# Exploring a nanobody interface with lipoprotein LpqN

The target, lipoprotein LpqN from Cellulomonas, possibly a single domain of it: MTRTVRFPSDAFPAFPAIELDHPQGWAPGAGVGVVLAVTKRVAPRTFQPLVGVSVARFAPGYTLQDAIDTVLASVAPLAQYSELGRADLDVLGLPGFRIEGAFVHPQVGGLVQAARITVVDHGSAVDFVQITGTCTAVQAKGTLDEIRSIQASARLG

The starting nanobody, numbered sequentially along its chain rather than by an antibody scheme: QVQLVESGGGLVQAGGSLRLSCAASERTFRYYDMGWFRQAPGKEREFVAAIGWSGGSTDYADSVKGRFTISRDNNKNTISLQMNSLKPEDTAVYYCAARHRLLQSYDPRTYEHWGQGTQVTVSS

This is the structural model for those sequences.
């Protein structure tokens, strides 16, 4: 007897459809571990700011608090990490969380990273969605607000 | 402090295979993006393969696509590089590297932690 499994299906739901807006000076880009990304045009030997969306799938019962714990644990080993702020807020129109921090990269120098997260519960699976933007500390004056605007534009399509 | 240790290098004839392994010292490793780089004598370190922290996203340099496979096992805190159909031009010291998620190109300068390297030599 032959059996069939299908993606997408009720047991294996489609990944969330996600849209971002971006200002002039940014363009669609690529990155490791992202389903969607935009990058800022910069001079060739300059750190290139990026905002990317990653999706990780978990079994039923995975919660926003689990996702928050994951993000907080991920920043703990960063050199000279200094949290700039955190808040609960809607992400993709769902309960979510944001955290922004600065740290020192051994080769690049000072970096600022902004993360916004939520979970999309499909019933049969839960998707952890993270929208992460990174720029250098020097770039932050002109770029961090752009990153925040791109993150705030994120929505389910 | 994350420490990365490569193993599995050696001498192999062209057309042969090797499997490299990289062990990480800490469980926070599971939150890092990982990659393999290589450096031949007199050349700059170049990207070989990358794998995202969740294990679902991989990428490869054009020169190794279809021949090399990167994988990770977060329960064992390891990543591996299966290298098939090896060529003399694959001869290099291979380095395991880790970075916090910068969502950036595979520029070696964006990687925070590096192993000491393992030599792979492919004879004709």
């Amino acid at each position: 007897m032959t059996r069939t499994v299908r993606f997408p299906s009720d047991a294996f739901p489609a990944f969330p459809a996600i849209e971002l807006d971006h200002p002039q000076g940014w363009a669609p880009g690529a990155g490791v571990g992202v389903v969607l990304a935009v990058t800022k045009r910069v001079a060739p030997r300059t750190f290139q700011p990026l905002v990317g969306v990653s999706v990780a799938r978990f079994a039923p019962g995975y919660t926003l608090q689990d996702a928050i714990d994951t993000v907080l644990a991920s920043v703990a080993p960063l050199a000279q990490y200094s949290e700039l702020g955190r808040a609960d807020l809607d992400v993709l129109g769902l309960p979510g969380f944001r955290i922004e921090g600065a740290f020192v990269h051994p080769q690049v120098g000072g970096l600022v990273q902004a993360a916004r997260i939520t979970v999309v519960d499909h019933g049969s699976a839960v998707d952890f969605v993270q929208i992460t933007g990174t720029c250098t500390a020097v770039q932050a004056k002109g770029t961090l607000d752009e990153i925040r605007s791109i993150q705030a534009s994120a929505r389910l399509g | 402090q994350v420490q990365l240790v490569e193993s599995g290098g050696g001498l192999v004839q062209a057309g042969g295979s090797l499997r490299l392994s990289c062990a990480a010292s800490e469980r926070t490793f599971r939150y890092y993006d990982m990659g393999w780089f290589r450096q031949a004598p007199g050349k700059e370190r170049e990207f070989v393969a990358a794998i995202g922290w969740s294990g679902g996203s991989t990428d490869y340099a054009d020169s190794v696509k279809g021949r090399f496979t990167i994988s990770r096992d977060n329960n064992k805190n390891t990543i591996s590089l299966q290298m098939n159909s090896l060529k003399p031009e694959d001869t290099a010291v291979y380095y395991c590297a880790a970075r916090h998620r910068l969502l950036q190109s595979y520029d070696p300068r964006t990687y925070e932690h590096w192993g000491q390297g393992t030599q792979v030599t492919v004879s004709s």

Every structure and binding outcome here was computed, and none was measured.

## Candidate 1

Introduced into the starting design, our first baseline, p.His100Met + p.Leu103Val + p.Glu112Asn produced a loss in predicted binding. All three sat in the nanobody's CDR3 loop. His100 had packed against target Ser74 and Leu78 and hydrogen-bonded to the Ser74 backbone and Gln113. Leu103 had grazed target Leu50, while Glu112 had rested on target His105 and Pro106. Methionine could not have made histidine's side-chain bonds, but without a reliable pose we could not assign blame.

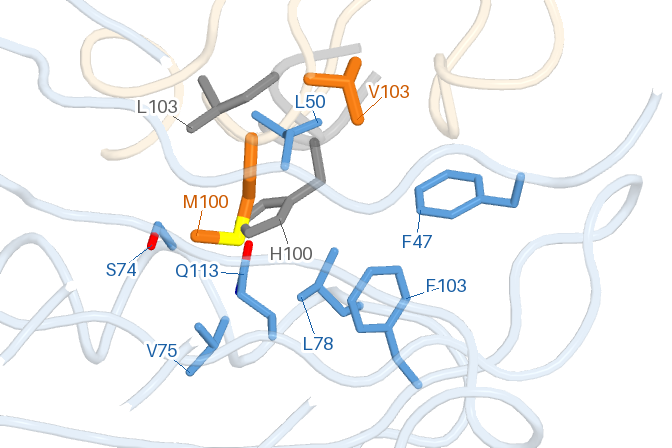
p.His100Met and p.Leu103Val near target Leu50, Ser74, Leu78 and Gln113, with old side chains gray, new ones orange and target residues blue. The close-ups each come from a single predicted structure, whose polar contacts are dashed; a bond that most other predictions lack is treated as absent in the text.

## Candidate 2

Next came p.Tyr31Val + p.Tyr106Phe + p.Tyr111Lys, and this binder was predicted to bind more weakly than the baseline. Tyr31, in CDR1, had lain against a target helix at Thr70, Ala73 and Ser74. In CDR3, Tyr106 had packed on target Val32, and Tyr111 had brushed target His105 and Gln107. The model could not place this candidate confidently; valine may simply have covered too little of the helix.

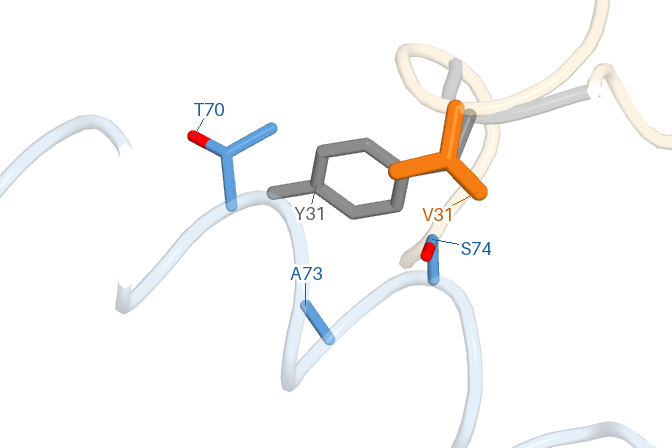
p.Tyr31Val beside target Thr70, Ala73 and Ser74.

## Candidate 3

The p.Ser105Gly variant was compared with the baseline, and its predicted binding was judged better. The CDR3 serine had made no consistent contact, and glycine only skimmed target Ala30, Gly31, Val32 and Leu50. But look at what happened around it. The binder's framework Phe47 settled on target Val32, while its Gln104 packed on target Leu50 and hydrogen-bonded to the target's Gly52 backbone. Removing the side chain presumably let the loop fit more closely. This became the baseline.

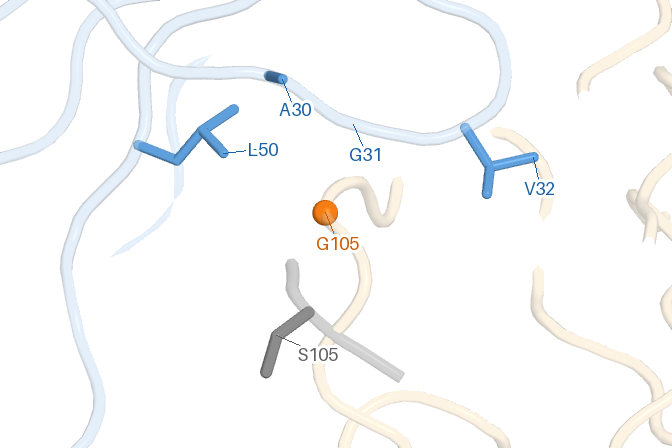
p.Ser105Gly with target Ala30, Gly31, Val32 and Leu50.

## Candidate 4

With p.His100Leu + p.Arg101Asn + p.Tyr111Trp, predicted binding deteriorated sharply, and no dependable pose emerged. His100 had held target Ser74 and Leu78. Its neighbour Arg101 had packed on target Ser74 and Phe128 and hydrogen-bonded to Gln130, whereas Tyr111 had been peripheral. Leucine offered no side-chain hydrogen bonding, and asparagine lacked arginine's reach, so either could have contributed.

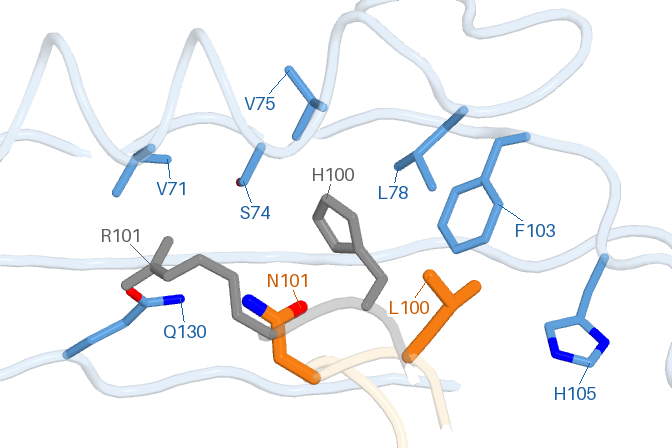
p.His100Leu and p.Arg101Asn among target Ser74, Leu78 and Gln130.

## Candidate 5

What p.Arg101Ser + p.Leu102Arg produced was much weaker predicted binding. Binder Leu102 had packed against Gln113, on a target strand, and bonded to it through its own backbone. This pair shortened one CDR3 side chain and put a charge on the next. That plausibly spoiled the packing, although the modelled complex was too uncertain to show how.

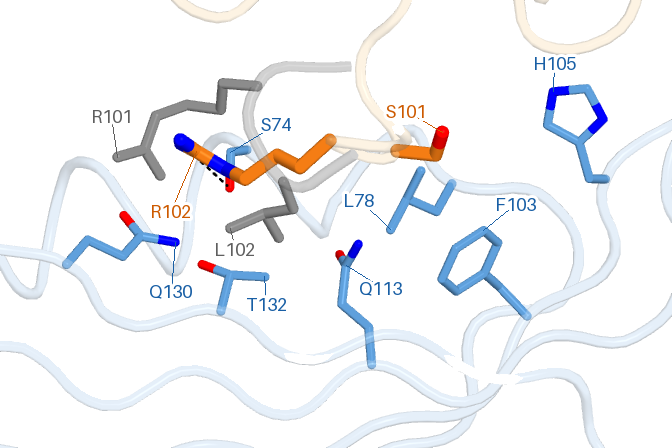
p.Arg101Ser and p.Leu102Arg near target Ser74, Gln113 and Gln130.

## Candidate 6

Basically, p.Gly105Met + p.Tyr106Phe pushed predicted binding downward. Methionine did pack on target Val32. However, Tyr106 had covered the target's Ala30, Gly31 and Val32, and phenylalanine only grazed Ala30. Binder Phe47 left target Val32, Gln104 left target Leu50, and CDR2's Trp53 traded target Thr70 for Ala56. A new contact, it seemed, could come at its neighbours' expense.

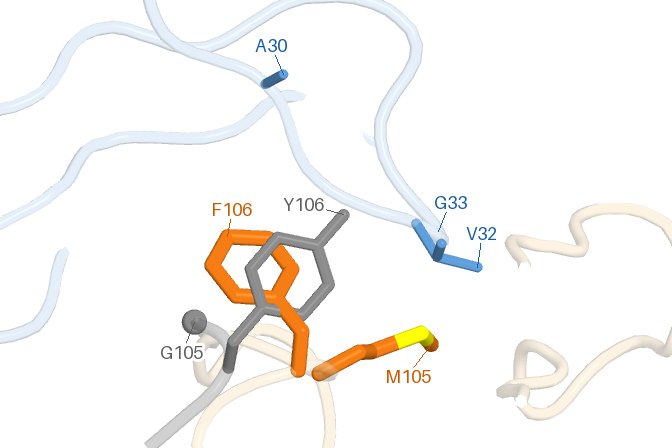
p.Gly105Met and p.Tyr106Phe with target Ala30, Val32 and Gly33, the old binder laid onto the new pose.

## Candidate 7

Introduced into the baseline, p.Tyr31His + p.Gly105Pro produced a loss in predicted binding. Histidine kept tyrosine's packing on target Ala73 and Ser74, and proline pressed against target Gly31 and Val32. Binder Ser57 and His100 gained hydrogen bonds, but His100 lost its bond to the target's Ser74 backbone, and binder Phe47 again left target Val32. Proline's rigid backbone may have altered the fit, though the histidine mutation could also have mattered.

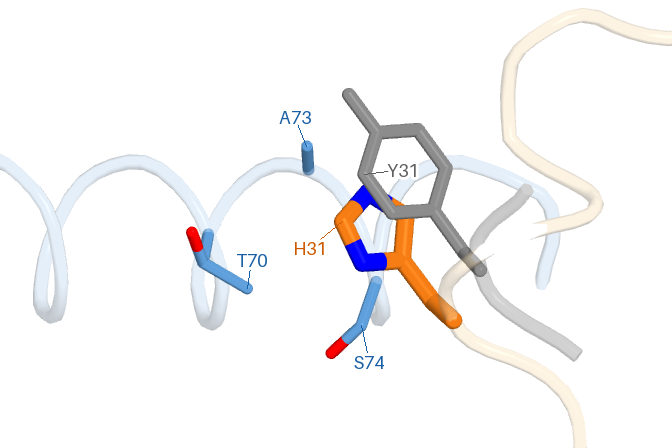
p.Tyr31His beside target Thr70, Ala73 and Ser74.

## Candidate 8

Then we had p.Arg101Lys + p.Leu103Ile, a binder expected to bind more weakly than the baseline. Lysine kept the charge, yet only skimmed target Thr70, Ser74 and Gln130, without arginine's hydrogen bond or its packing on Phe128. Isoleucine firmed up a marginal contact with target Phe103, but binder Trp53 came off target Phe128. Positive charge alone was apparently not what position 101 supplied.

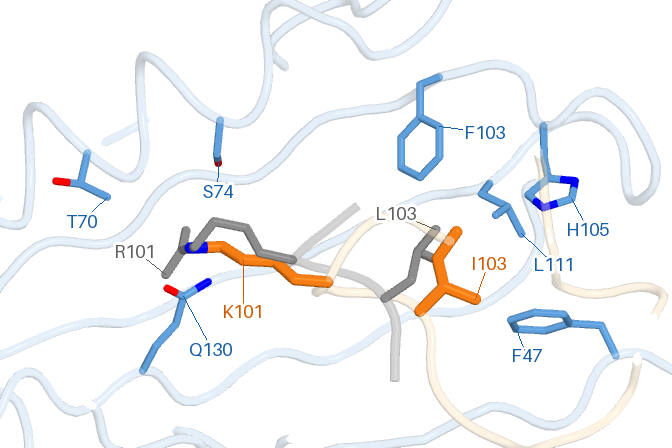
p.Arg101Lys and p.Leu103Ile with target Thr70, Ser74, Phe103 and Gln130.

## Candidate 9

The predicted binding of the p.His100Pro variant was judged worse. Here we could see a change at this position by itself. Proline still packed on target Leu78, but histidine's packing on Ser74 and its bond to that residue's backbone were gone. Binder Phe47 also lost target Val32. That suggested a polar anchor mattered here, although proline would have constrained the loop too.

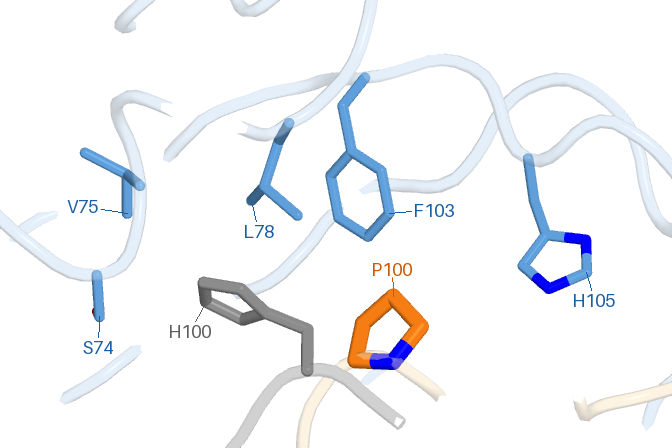
p.His100Pro near target Ser74, Val75 and Leu78.

## Candidate 10

With p.Tyr31Asn + p.Ser57Thr, predicted binding fell far below the baseline, leaving no trustworthy pose. Tyr31 had packed on target Ala73 and Ser74, while Ser57, in CDR2, had hardly reached target Gly33. Losing the ring against the helix was the likelier cause, but the two mutations were not separated.

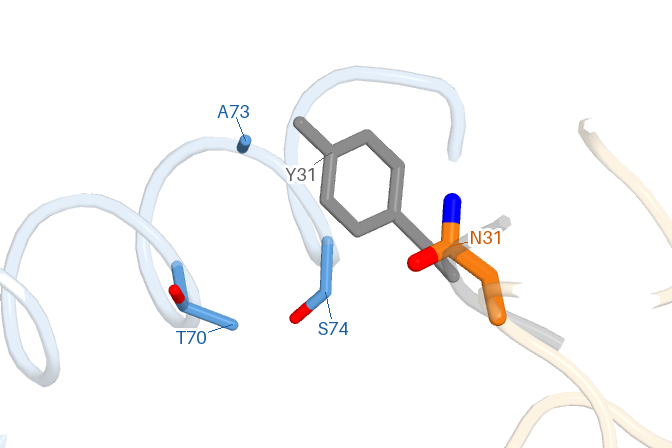
p.Tyr31Asn beside target Thr70, Ala73 and Ser74.

## Candidate 11

What p.Ser54Asn + p.Arg101Phe + p.Gln104Gly produced was tighter predicted binding. Phenylalanine kept arginine's packing on target Ser74 and Phe128, extended it to Thr70, Val71 and Gln130, and bonded to Gln130 through its backbone. A flat, nonpolar ring seemed to suit this space between helix and strands. In CDR2, where serine had grazed target Ala56, asparagine packed on Phe58.

Gly104 gave up glutamine's packing on target Val34 and Leu50 and its bond to Gly52, but binder Leu102 and Leu103 gained packing on target Ala115 and Thr134, respectively. No mutation could be credited individually, and all three entered the baseline.

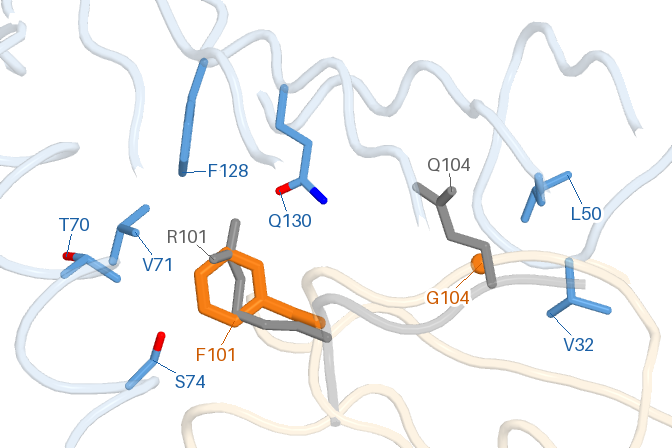
p.Arg101Phe and p.Gln104Gly with target Val32, Leu50, Thr70, Val71, Ser74, Phe128 and Gln130.

## Candidate 12

Basically, p.Phe101Ile + p.Leu102Asp + p.Arg109Leu pushed predicted binding steeply downward. The candidate lost the new ring, put a charge where Leu102 had packed on target Gln113 and Ala115, and removed the CDR3 arginine that had bonded to the target's Thr46 backbone. Burying aspartate would be costly, but with no credible pose, all three remained suspects.

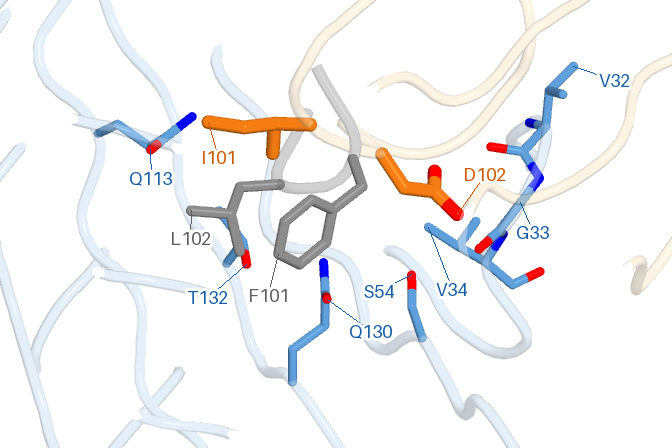
p.Phe101Ile and p.Leu102Asp near target Gln113, Gln130 and Thr132, the variant laid onto the earlier design's pose.

## Candidate 13

Introduced into the baseline, p.Tyr31Ser + p.His100Asn produced a large loss in predicted binding. Both original rings had packed on target Ser74, and His100 had hydrogen-bonded to its side chain and backbone. The replacements could still form hydrogen bonds but offered much less surface. The pose was unresolved, so we could only infer that polarity alone did not hold this helix.

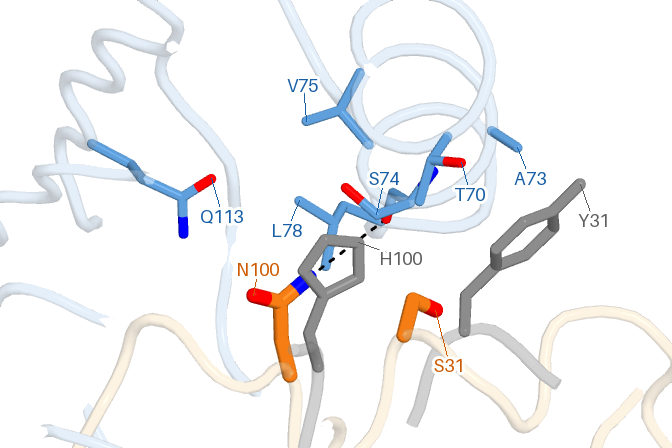
p.Tyr31Ser and p.His100Asn with target Thr70, Ala73, Ser74 and Leu78.

## Candidate 14

Next was p.Tyr31Phe + p.Asp33Ser, and this binder was predicted to bind more strongly than the baseline. Phenylalanine preserved the packing on target Thr70, Ala73 and Ser74, so tyrosine's hydroxyl looked dispensable. CDR1 position 33 made no lasting contact before or after. Elsewhere, binder Trp53 reached target Ala56, Asp59 bonded to the target's Gly33 backbone, and Leu102 packed on target Gln130. The mutated residues' own contacts did not explain the gain. Both mutations were carried forward.

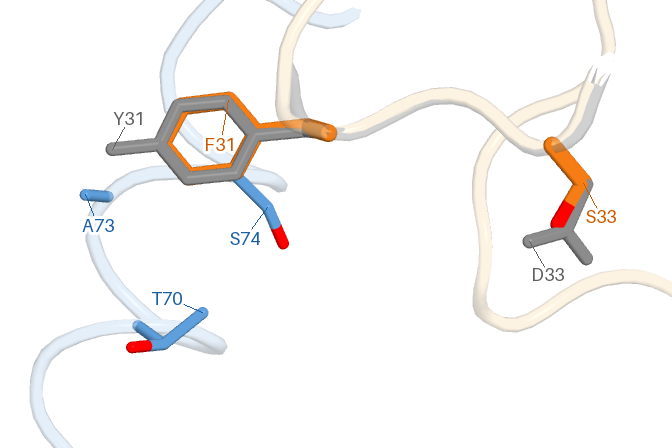
p.Tyr31Phe, from the pair with p.Asp33Ser, beside target Thr70, Ala73 and Ser74.

## Candidate 15

The p.Leu102Ala variant was compared with the baseline, and its predicted binding was judged far worse. Leucine had packed on target Gln113, Ala115 and Gln130. Alanine kept only Gln113, adding a backbone hydrogen bond to target Thr134. The whole pose shifted, with binder Trp53 leaving target Phe58 and Thr70, and binder Phe47 leaving Val32. Leucine's nonpolar bulk probably helped seat the entire nanobody, consistent with the earlier losses involving arginine and aspartate here.

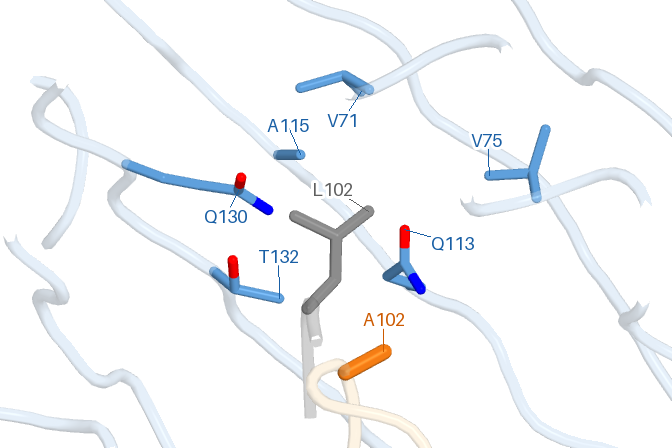
p.Leu102Ala among target Gln113, Ala115, Gln130 and Thr132.

## Candidate 16

With p.Gly105Trp, predicted binding deteriorated. By now, glycine had formed a backbone-to-backbone hydrogen bond with target Val32. Tryptophan gave that up and spread across target Gly29, Ala30, Gly31, Ala37, Thr39 and Leu50. Meanwhile, binder Asp59 lost its bond to target Gly33, and Leu102 moved from target Ala115 and Gln130 to Val71. The broader contact apparently did not repay the disturbance.

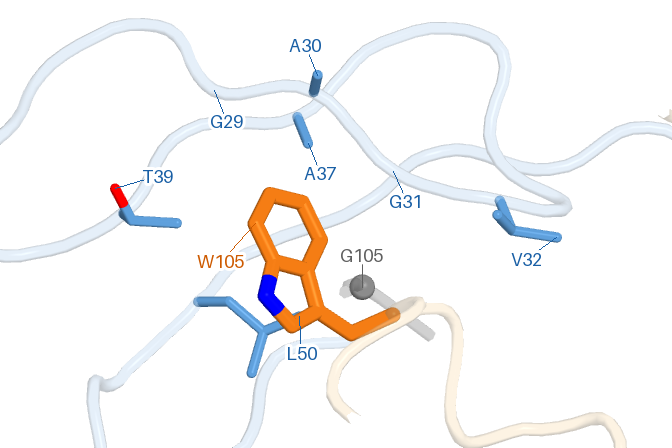
p.Gly105Trp against target Gly29, Ala30, Gly31, Val32, Ala37, Thr39 and Leu50.

## Candidate 17

What p.Gly105Ser + p.Thr110Ser produced was far weaker predicted binding. Serine at 105 lost the backbone bond to target Val32. At CDR3 position 110, serine kept the backbone bond to target His105 but lost the packing on target Phe47, presumably for want of threonine's methyl group. Binder Asn54 and Asp59 also lost their bonds to the target's backbone at Arg57 and Gly33. The result fitted a preference for glycine at 105, without isolating it.

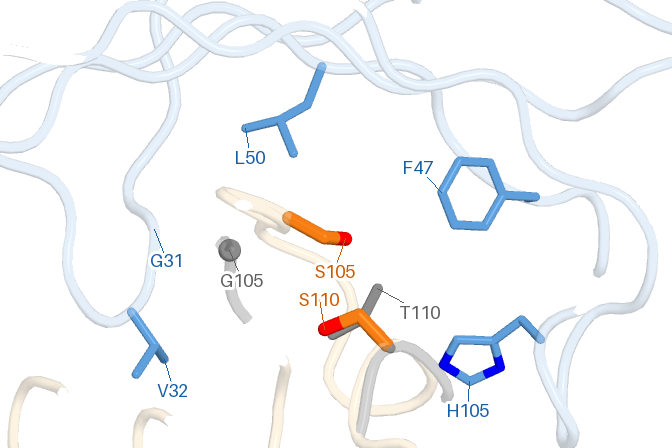
p.Gly105Ser and p.Thr110Ser with target Val32, Phe47, Leu50 and His105.

## Candidate 18

Basically, p.Phe31Gln pushed predicted binding a long way down, and the model found no convincing pose. The ring had lain across target Thr70, Ala73 and Ser74. Because this mutation came alone, it pointed directly to position 31: a flexible, polar side chain seemed a poor substitute for a broad aromatic face.

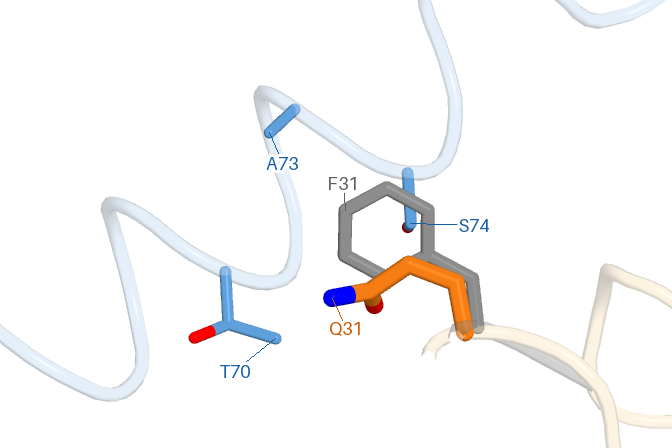
p.Phe31Gln beside target Thr70, Ala73 and Ser74, the variant laid onto the earlier design's pose.

## What this target wanted from a binder

The best design was candidate 14, carrying p.Tyr31Phe + p.Asp33Ser + p.Ser54Asn + p.Arg101Phe + p.Gln104Gly + p.Ser105Gly. Its interface was confidently modelled, and its predicted binding was far better than the start's.

Its sequence: QVQLVESGGGLVQAGGSLRLSCAASERTFRFYSMGWFRQAPGKEREFVAAIGWNGGSTDYADSVKGRFTISRDNNKNTISLQMNSLKPEDTAVYYCAARHFLLGGYDPRTYEHWGQGTQVTVSS

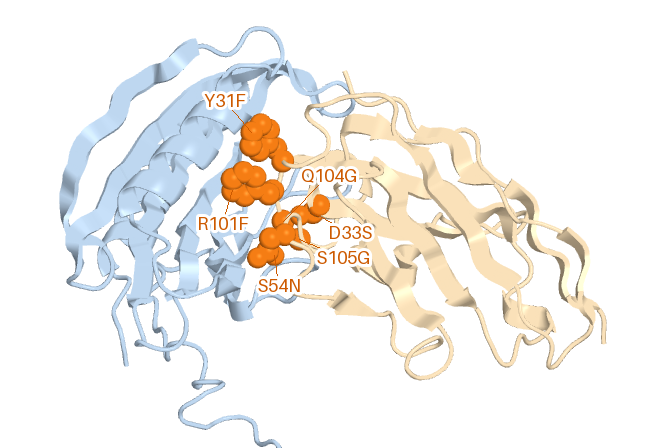
The whole final complex, with the target pale blue, the binder pale orange and side chains that differ from the start as orange spheres.

So, what did the predictions favor? Along the target's helix around Ser74, they favored rings: phenylalanine or tyrosine at binder position 31, and histidine at 100, where it both packed and hydrogen-bonded. Between that helix and the strands, they favored phenylalanine at 101, though it was never tested alone, with leucine at 102 against target Gln113, Ala115 and Gln130.

At the target's loop around Val32, they favored glycine at binder position 105, supported by the binder's Phe47, Asp59 and Tyr106. Binder Trp53 and Asn54 covered target Phe58, while Thr110 and Glu112 held the region around target His105.

The predictions argued against small or polar replacements at binder position 31, replacing His100, shrinking or charging Leu102, and any side chain tried at 105, especially when a new contact there displaced the neighbours already holding the target.